Target, acetyltransferase YqkA from the Terrabacteria group (possibly a single domain): MIKRIDFQDIHLTKKLFELQRASYHVEAELIGFFDLPPLKESFEEFQRCDETFLGYFYEDELTGALSFTTDGEELTICRMVVHPNHFRKGIAQMLLYDLEENNPESTILKVSTGKDNFPAKPYI

Starting binder, a 66-residue minibinder: QTVRWLGILLRIHDDDDDDDVDADGFRRYVATGITKFGKKMIIYFAVPADTPDPAAALARRLSPYN

Folding the sequences together gives this model.
């Protein structure tokens, strides 16, 4: 079950915020770098993002999400997150399929994590 | 496979230099492919140059789209 997430629903928005932090934490462990912009984002900052979110719901639980923006024929995927407990279930592929089916005017899909999930100056 | 990948290229560019590590210590990549709907897909991503297993990090970045 894929539907657009309404950020006026504060309870659901909090669940989305928690989901993305869980997913980005796995990324941070994999690359050995924990100073990722999404992990530094406050809930208030997250509430103000101007991206459109699609949520994947399984038995009324939010288990994955995708965010995007559009500009002409170009669609930019800004975030693609799946809860670590639901990996390898095809959730990301289903979100992508739904996104493409509902945006036929877009001929180019670009993935840009905005700040690329990387800080500007890592001195490690 | 959701996206048919055409290639994954290390970005070598921008400042007249073939150095693949940017000023922040990252290697930047571009992957291009075609989705099941026939759309062009372009993924830009970067990993720290000192990533312990860069092949695993690359595979992980692409796995949502495979």
């Amino acid at each position: 079950m894929i539907k657009r997430i309404d950020f006026q629903d504060i309870h659901l928005t909090k669940k989305l915020f928690e989901l993305q932090r869980a997913s980005y934490h796995v990324e941070a462990e994999l690359i050995g770098f924990f100073d990722l912009p999404p992990l530094k984002e406050s809930f208030e900052e997250f509430q103000r993002c101007d991206e459109t979110f699609l949520g994947y719901f399984y038995e009324d639980e939010l288990t994955g999400a995708l965010s995007f923006t559009t500009d002409g024929e170009e669609l930019t995927i800004c975030r693609m997150v799946v809860h670590p407990n639901h990996f390898r279930k095809g959730i990301a592929q289903m979100l992508l399929y739904d996104l493409e089916e509902n945006n036929p005017e877009s001929t180019i899909l670009k993935v840009s994590t905005g700040k690329d999930n990387f800080p500007a100056k890592p001195y490690i | 496979q959701t996206v048919r990948w055409l290639g994954i290229l290390l970005r070598i560019h921008d400042d007249d230099d073939d150095d693949d590590v940017d000023a922040d210590g990252f290697r930047r990549y571009v992957a291009t492919g075609i989705t099941k709907f026939g759309k062009k897909m372009i993924i830009y991503f970067a990993v720290p140059a000192d990533t312990p297993d860069p092949a695993a990090a690359l595979a992980r970045r692409l796995s949502p789209y495979n």

The site centered on the target strand containing Leu109 and Val111, which paired with the binder's fourth strand. Beside it, a binder loop lay against the target helix bearing Tyr97 and Glu100, and the binder's helix reached target Glu27, Leu30 and Met80.

All structures and binding outcomes described here were computed by a prediction model, not measured. Each variant was made from and compared with the parent, the best design up to that point.

## Variant 1

The binder bearing K39R was predicted to bind about as well as the parent. In the fourth strand, Lys39 had packed against target Glu100, Thr107 and Leu109 and hydrogen-bonded to the backbone of Asn103 and Ser106. Arginine kept most of these contacts, suggesting that one long side chain could stand in for the other.

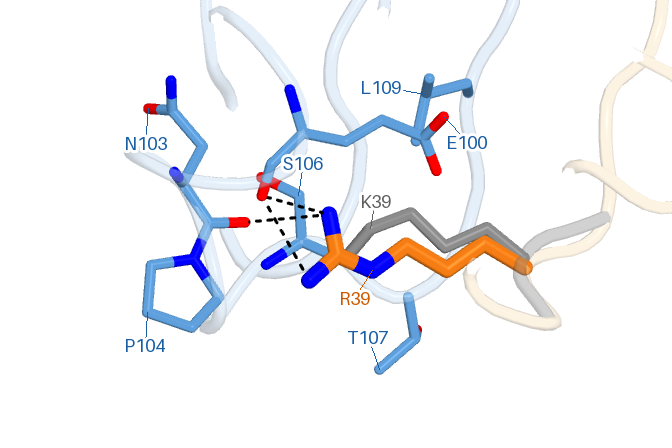
K39R near target Glu100, Asn103 and Ser106, with the old side chain gray, the new one orange and target residues blue. In every panel, a dashed line is a polar contact in that particular model; a bond that most other predictions lack is treated as absent in the text.

## Variant 2

The prediction for K39L, M41K and A57I together was a large loss, with no reliable binding pose. Leucine could not make the side-chain hydrogen bonds of Lys39, and Lys41 put a charge where methionine had grazed hydrophobic target Ile77, Leu109 and Val111. Helical Ala57 had no consistent contact. The individual effects could not be separated.

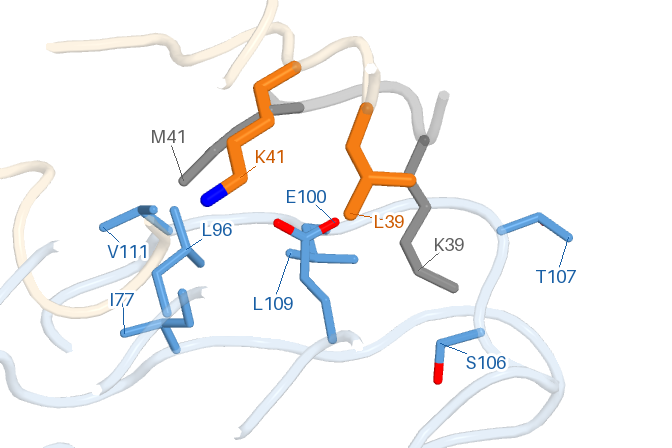
K39L and M41K overlaid on the parent's pose, near target Glu100, Leu109 and Val111.

## Variant 3

For F26L, the modeled outcome relative to the parent was a loss. Phe26, in the third strand, had packed against target Phe118, and the variant could not be placed confidently. Leucine is hydrophobic but may have been a poor substitute for a flat ring.

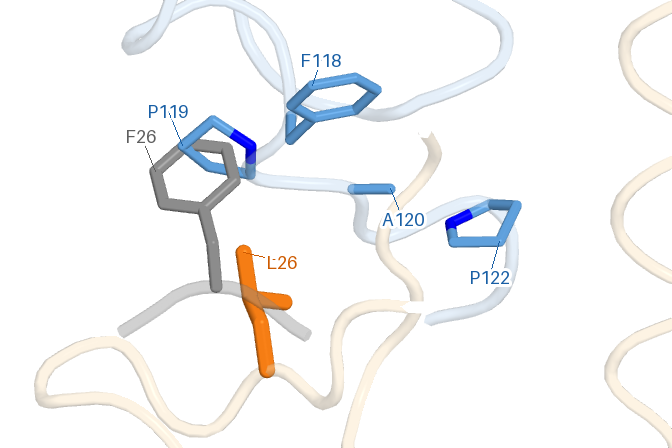
F26L near target Phe118, Pro119 and Pro122.

## Variant 4

The binder carrying F26A was expected to bind less well than the parent. Alanine removed the ring that had met target Phe118, and the pose was again uncertain, consistent with an aromatic preference at this position.

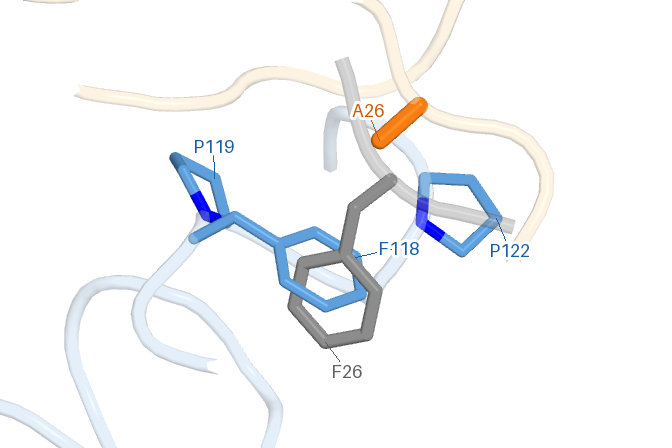
F26A beside target Phe118, Pro119 and Pro122.

## Variant 5

The computed result for M41H was a large loss, leaving no dependable pose. Although Met41 had only brushed target Ile77, Leu109 and Val111, a rigid, polar ring probably suited that hydrophobic surface poorly.

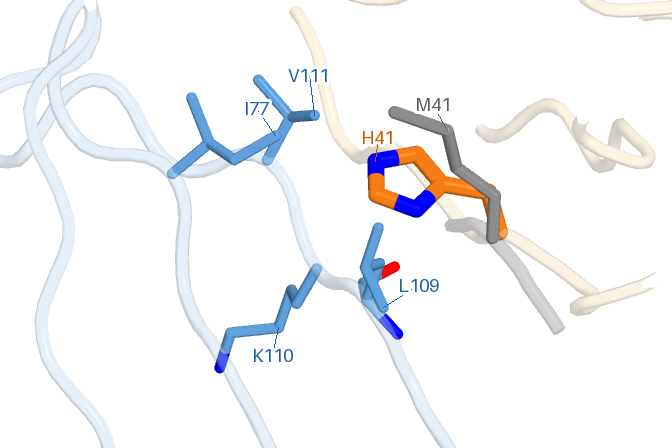
M41H overlaid on the parent's pose, near target Ile77, Leu109 and Val111.

## Variant 6

Relative to the parent, R28F, P48L and D50F gave a large predicted loss and no settled pose. Phenylalanine could not form the salt bridge that Arg28, in the third strand, had made with target Asp116. Pro48 had packed against target Ile31 and Phe33, while loop residue Asp50 had no steady partner. No single substitution could be blamed.

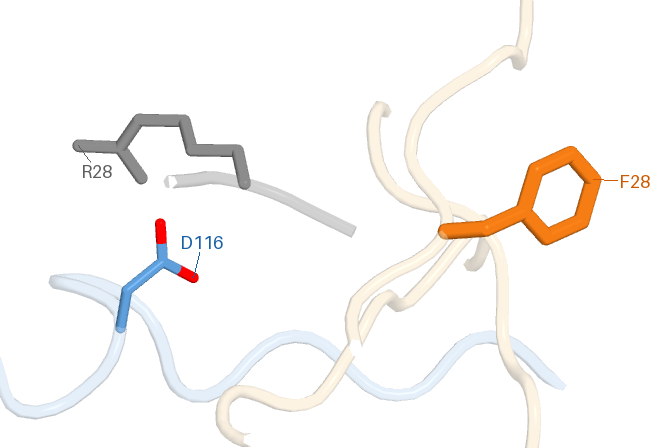
R28F overlaid on the parent's pose, beside target Asp116.

## Variant 7

The binder with F37E, A57G and Y65R was predicted to bind far worse than the parent, and its placement was unresolved. Loop residue Phe37 had packed against target Tyr97, Glu100 and Glu101, where glutamate might be repelled. Arginine brought charge to where Tyr65 had met target Met80 and Val111, and glycine may have weakened the binder's helix. Any of these could have contributed.

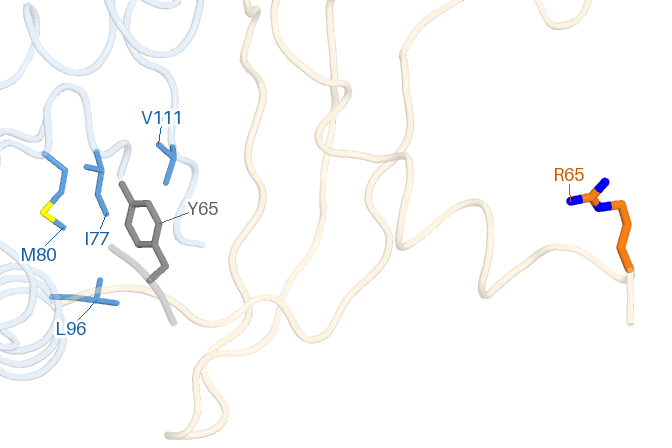
Y65R overlaid on the parent's pose, near target Met80 and Val111.

## Variant 8

The prediction for K39Q was a large loss, without a credible pose. Glutamine can donate hydrogen bonds, but it is shorter than lysine and perhaps could not both pack along target Glu100 and Leu109 and reach the Asn103–Ser106 loop.

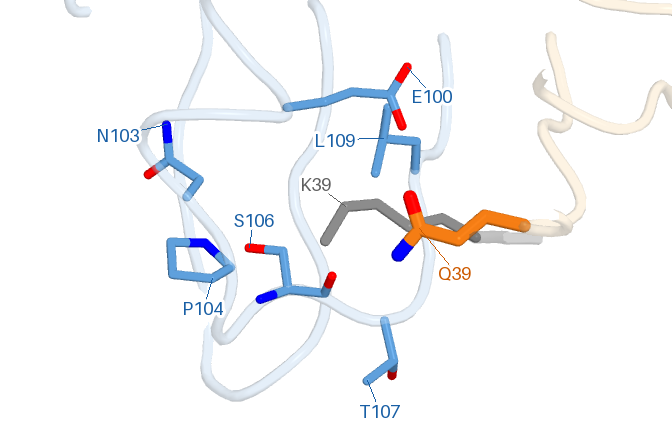
K39Q near target Glu100, Asn103, Ser106 and Leu109.

## Variant 9

For Y65M, the modeled outcome against the parent was a large gain, and this variant became the new parent. Tyr65, in the binder's helix, had packed against target Met80 and Val111, whereas methionine lay against Met80, Val81 and Val82.

The pose also shifted. Binder Trp5 now packed against target Met80, and binder Leu6 met target Ala92 and formed a backbone hydrogen bond with Gln93. Binder Thr2 left target Leu96, Pro48 left target Ile31, and Arg61 lost its salt bridge to target Glu27. The slimmer, flexible side chain probably let the binder settle more favorably onto this hydrophobic patch.

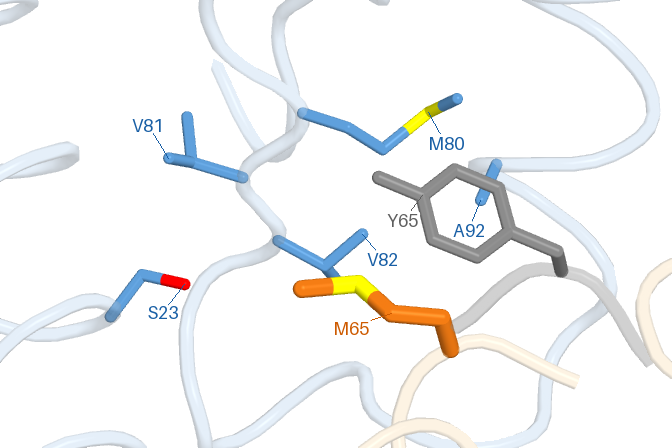
Y65M near target Met80, Val81 and Val82, with the old binder overlaid on the new pose.

## Variant 10

The binder bearing D20E, R28S and A46S was expected to bind about as well as the parent, which was retained. Ser28 gave up the salt bridge to target Asp116 but also removed a positive charge near target Lys115. In the fourth strand, Ala46 had packed against that lysine, whereas Ser46 hydrogen-bonded to Asp116. These effects may have offset one another. Loop position 20 had no steady contact either way.

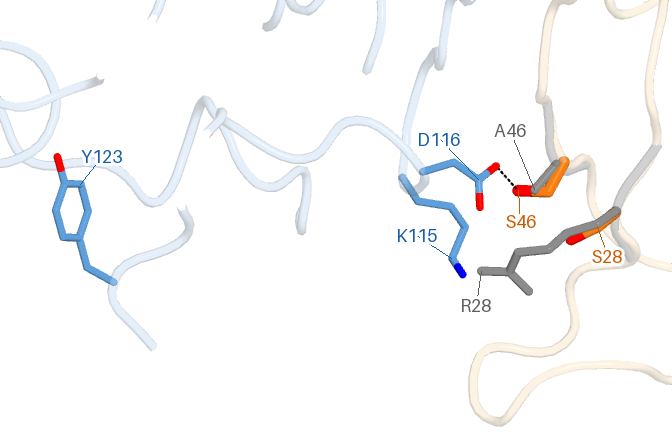
A46S and R28S near target Lys115 and Asp116.

## Variant 11

The computed result for I43M was a large loss. Both side chains packed against target Val111, but the pose shifted: binder Trp5 and Leu6 lost their new contacts, and Thr2 returned to target Leu96. Branched isoleucine may have held the fourth strand in a more favorable position.

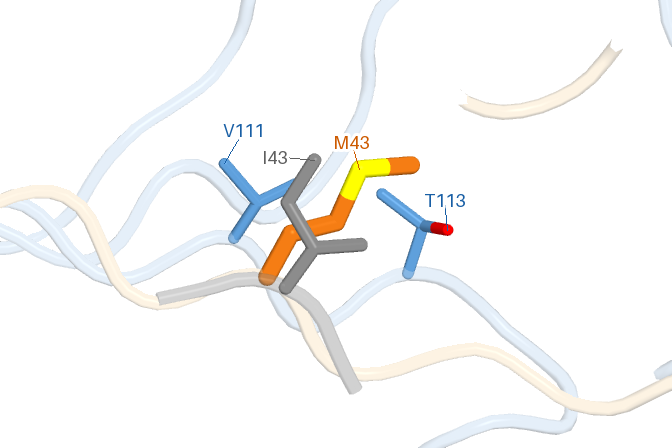
I43M near target Val111 and Thr113.

## Variant 12

Compared with the parent, D22V, F37L and K40W produced a large predicted loss and no trustworthy pose. Valine removed the salt bridge from loop residue Asp22 to target Lys115, and leucine replaced the ring beside target Tyr97. Tryptophan added bulk where the Lys40 backbone had paired with target Thr107 and Leu109. Their separate contributions remained unknown.

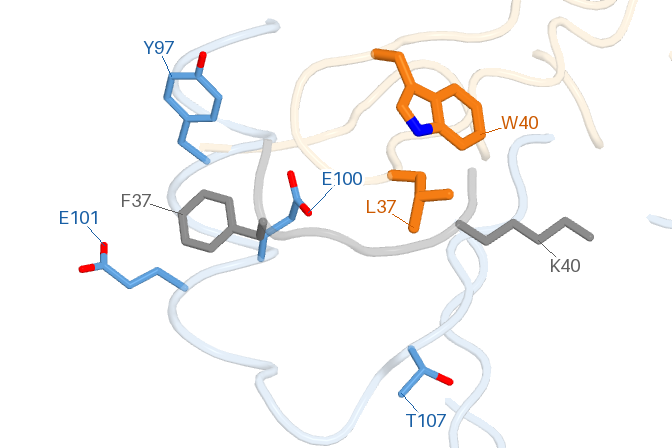
F37L and K40W overlaid on the parent's pose, near target Tyr97, Glu100 and Thr107.

## Variant 13

The binder carrying F37G was predicted to bind about as well as the parent. Glycine gave up the packing against target Tyr97, Glu100 and Glu101, keeping only a glancing contact with Glu100. The ring therefore appeared dispensable.

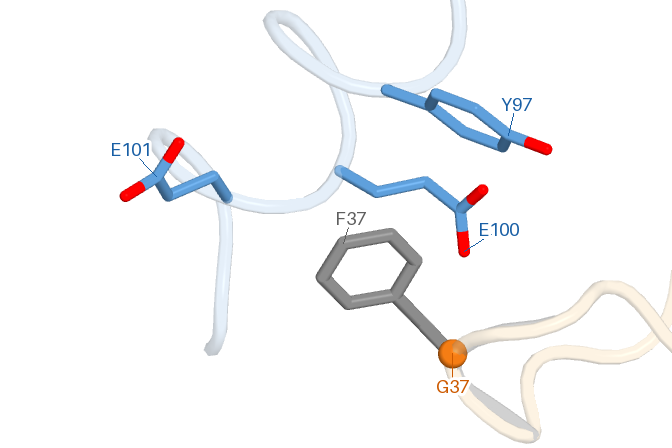
F37G near target Tyr97, Glu100 and Glu101.

## Variant 14

The prediction for F26Y, F37R and K39M was essentially no change. Tyr26 kept the packing against target Phe33 and Lys115 that phenylalanine made in the parent. Arg37 left target Tyr97 but formed a salt bridge with Glu101 and hydrogen bonds with Glu100. Met39 lost lysine's hydrogen bonds while packing against target Leu75, Glu100, Ser106 and Thr107. Length may thus have mattered more than charge at position 39, although Arg37 could have compensated.

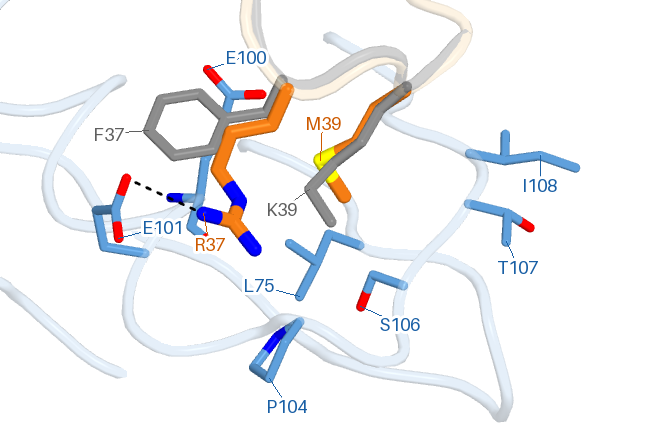
K39M and F37R near target Leu75, Glu100, Glu101 and Thr107.

## Variant 15

For P48R, the modeled outcome against the parent was a draw. Pro48 no longer had a steady contact in this pose, and arginine only grazed target Gly32, suggesting a peripheral position.

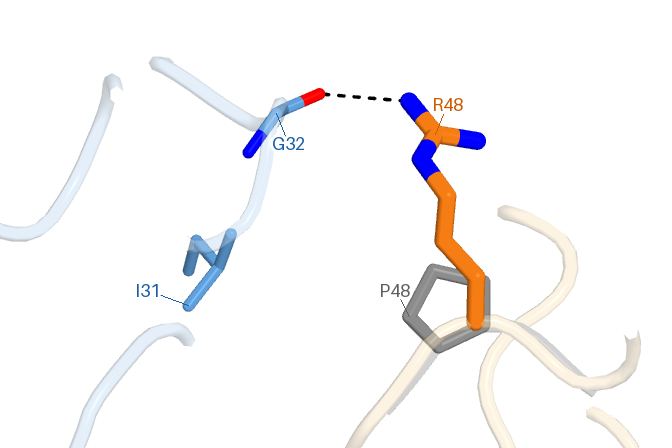
P48R near target Ile31 and Gly32.

## Variant 16

The binder with D22N was expected to bind less well than the parent. Asparagine, similar in size but neutral, lost the salt bridge to target Lys115. Binder Asp24 also lost its contacts with target Lys115 and Phe33, so the charge at position 22 probably helped anchor this loop.

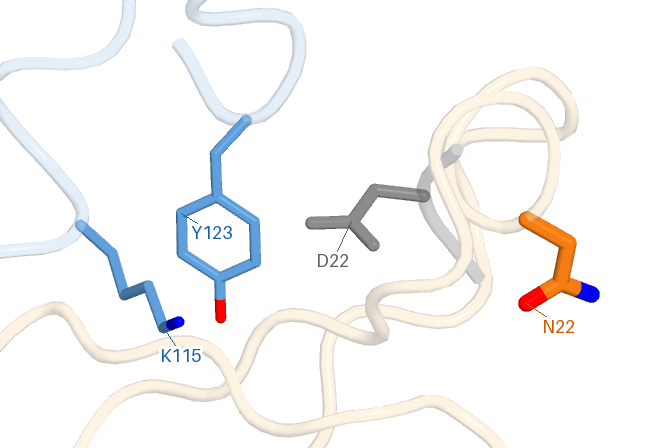
D22N near target Lys115 and Tyr123.

## Variant 17

The computed result for L6Q was little change. Loop residue Leu6 had packed against target Ala92, Gln93 and Leu96, whereas glutamine packed against and hydrogen-bonded to Gln93 alone. Binder Asn66 gained a backbone bond with target Lys89. Polar contacts may have made up for the lost packing.

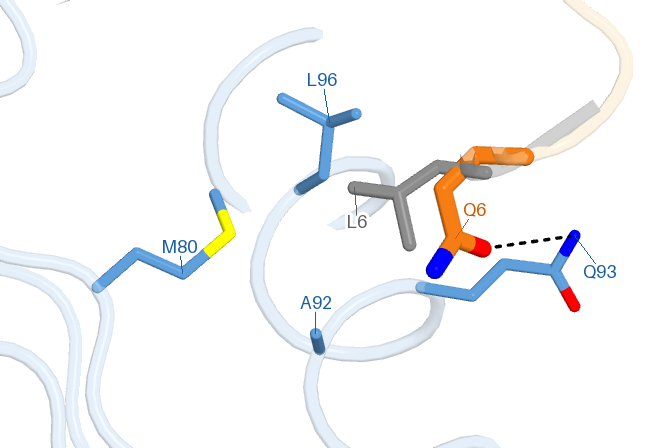
L6Q near target Ala92, Gln93 and Leu96.

## Variant 18

Relative to the parent, M41G gave a predicted loss. Met41 had packed against target Leu96, while glycine merely skimmed Leu109, and neighboring binder Ile42 lost its packing against target Ile108. Removing the side chain probably left a gap and loosened the strand.

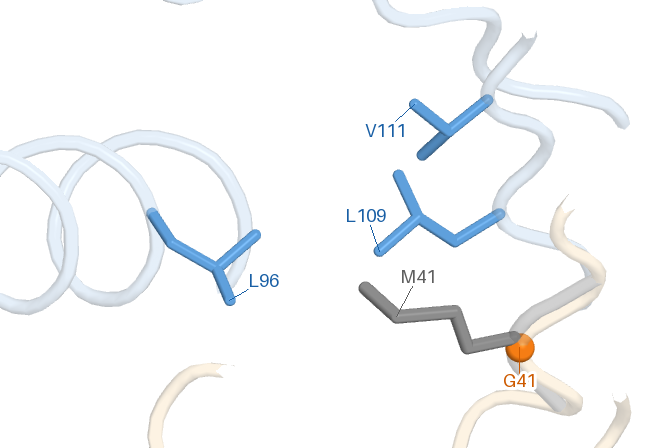
M41G near target Leu96, Leu109 and Val111.

## Variant 19

The binder bearing I42L, R61Q and S63D was predicted to bind better than the parent, and all three substitutions were kept. Leu42 preserved the backbone pairing with target Leu109 and Val111 but lost isoleucine's packing against Ile108 and Lys110. In the binder's helix, Gln61 still packed against target Ile31, as arginine had, and added hydrogen bonds to target Glu27 and Thr113. Asp63 replaced serine's hydrogen bond to target Arg88 with a salt bridge and a backbone bond. The new polar contacts plausibly explained the gain, but no substitution was tested alone.

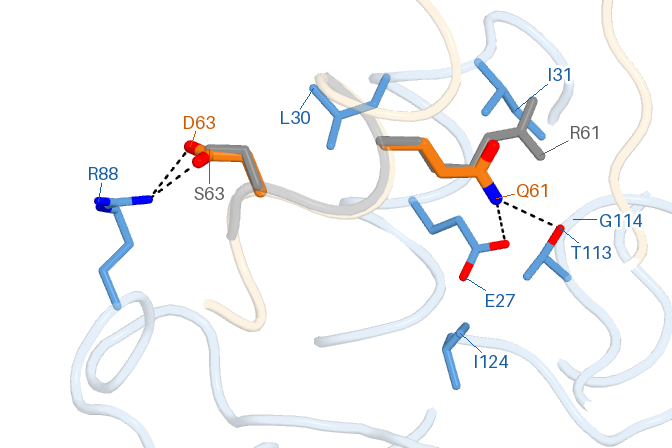
R61Q and S63D near target Glu27, Ile31, Arg88 and Thr113.

## The resulting design

The best design combined Y65M with I42L, R61Q and S63D. It had a confidently modeled interface and was predicted to bind far better than the starting binder.

Final sequence: QTVRWLGILLRIHDDDDDDDVDADGFRRYVATGITKFGKKMLIYFAVPADTPDPAAALARQLDPMN

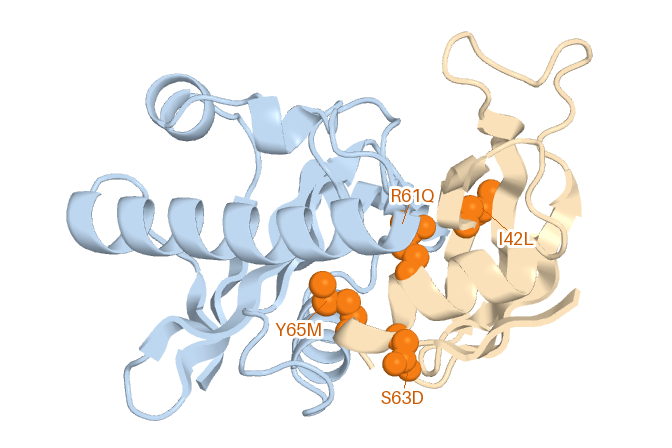
The final complex, with the target pale blue, the binder pale orange and side chains that differ from the start shown as orange spheres.

The predictions favored a binder strand paired with the target from Thr107 to Thr113 and supported by hydrophobic side chains. These were isoleucine at position 43 against target Val111, and methionine at 41 against Leu96, Leu109 and Val111. The clearest gain came from flexible methionine at 65, beside target Val81 and Val82.

Around this core, the predictions favored an aromatic ring at binder position 26, a long side chain at 39, and a negative charge at 22 facing target Lys115. Gln61 and Asp63 complemented target Glu27 and Arg88, though they were supported only as part of a combination. Binder positions 6, 37 and 48 tolerated the single substitutions tried there. The predictions argued against leucine or alanine at 26, glutamine at 39, histidine or glycine at 41, methionine at 43, and loss of the charge at 22.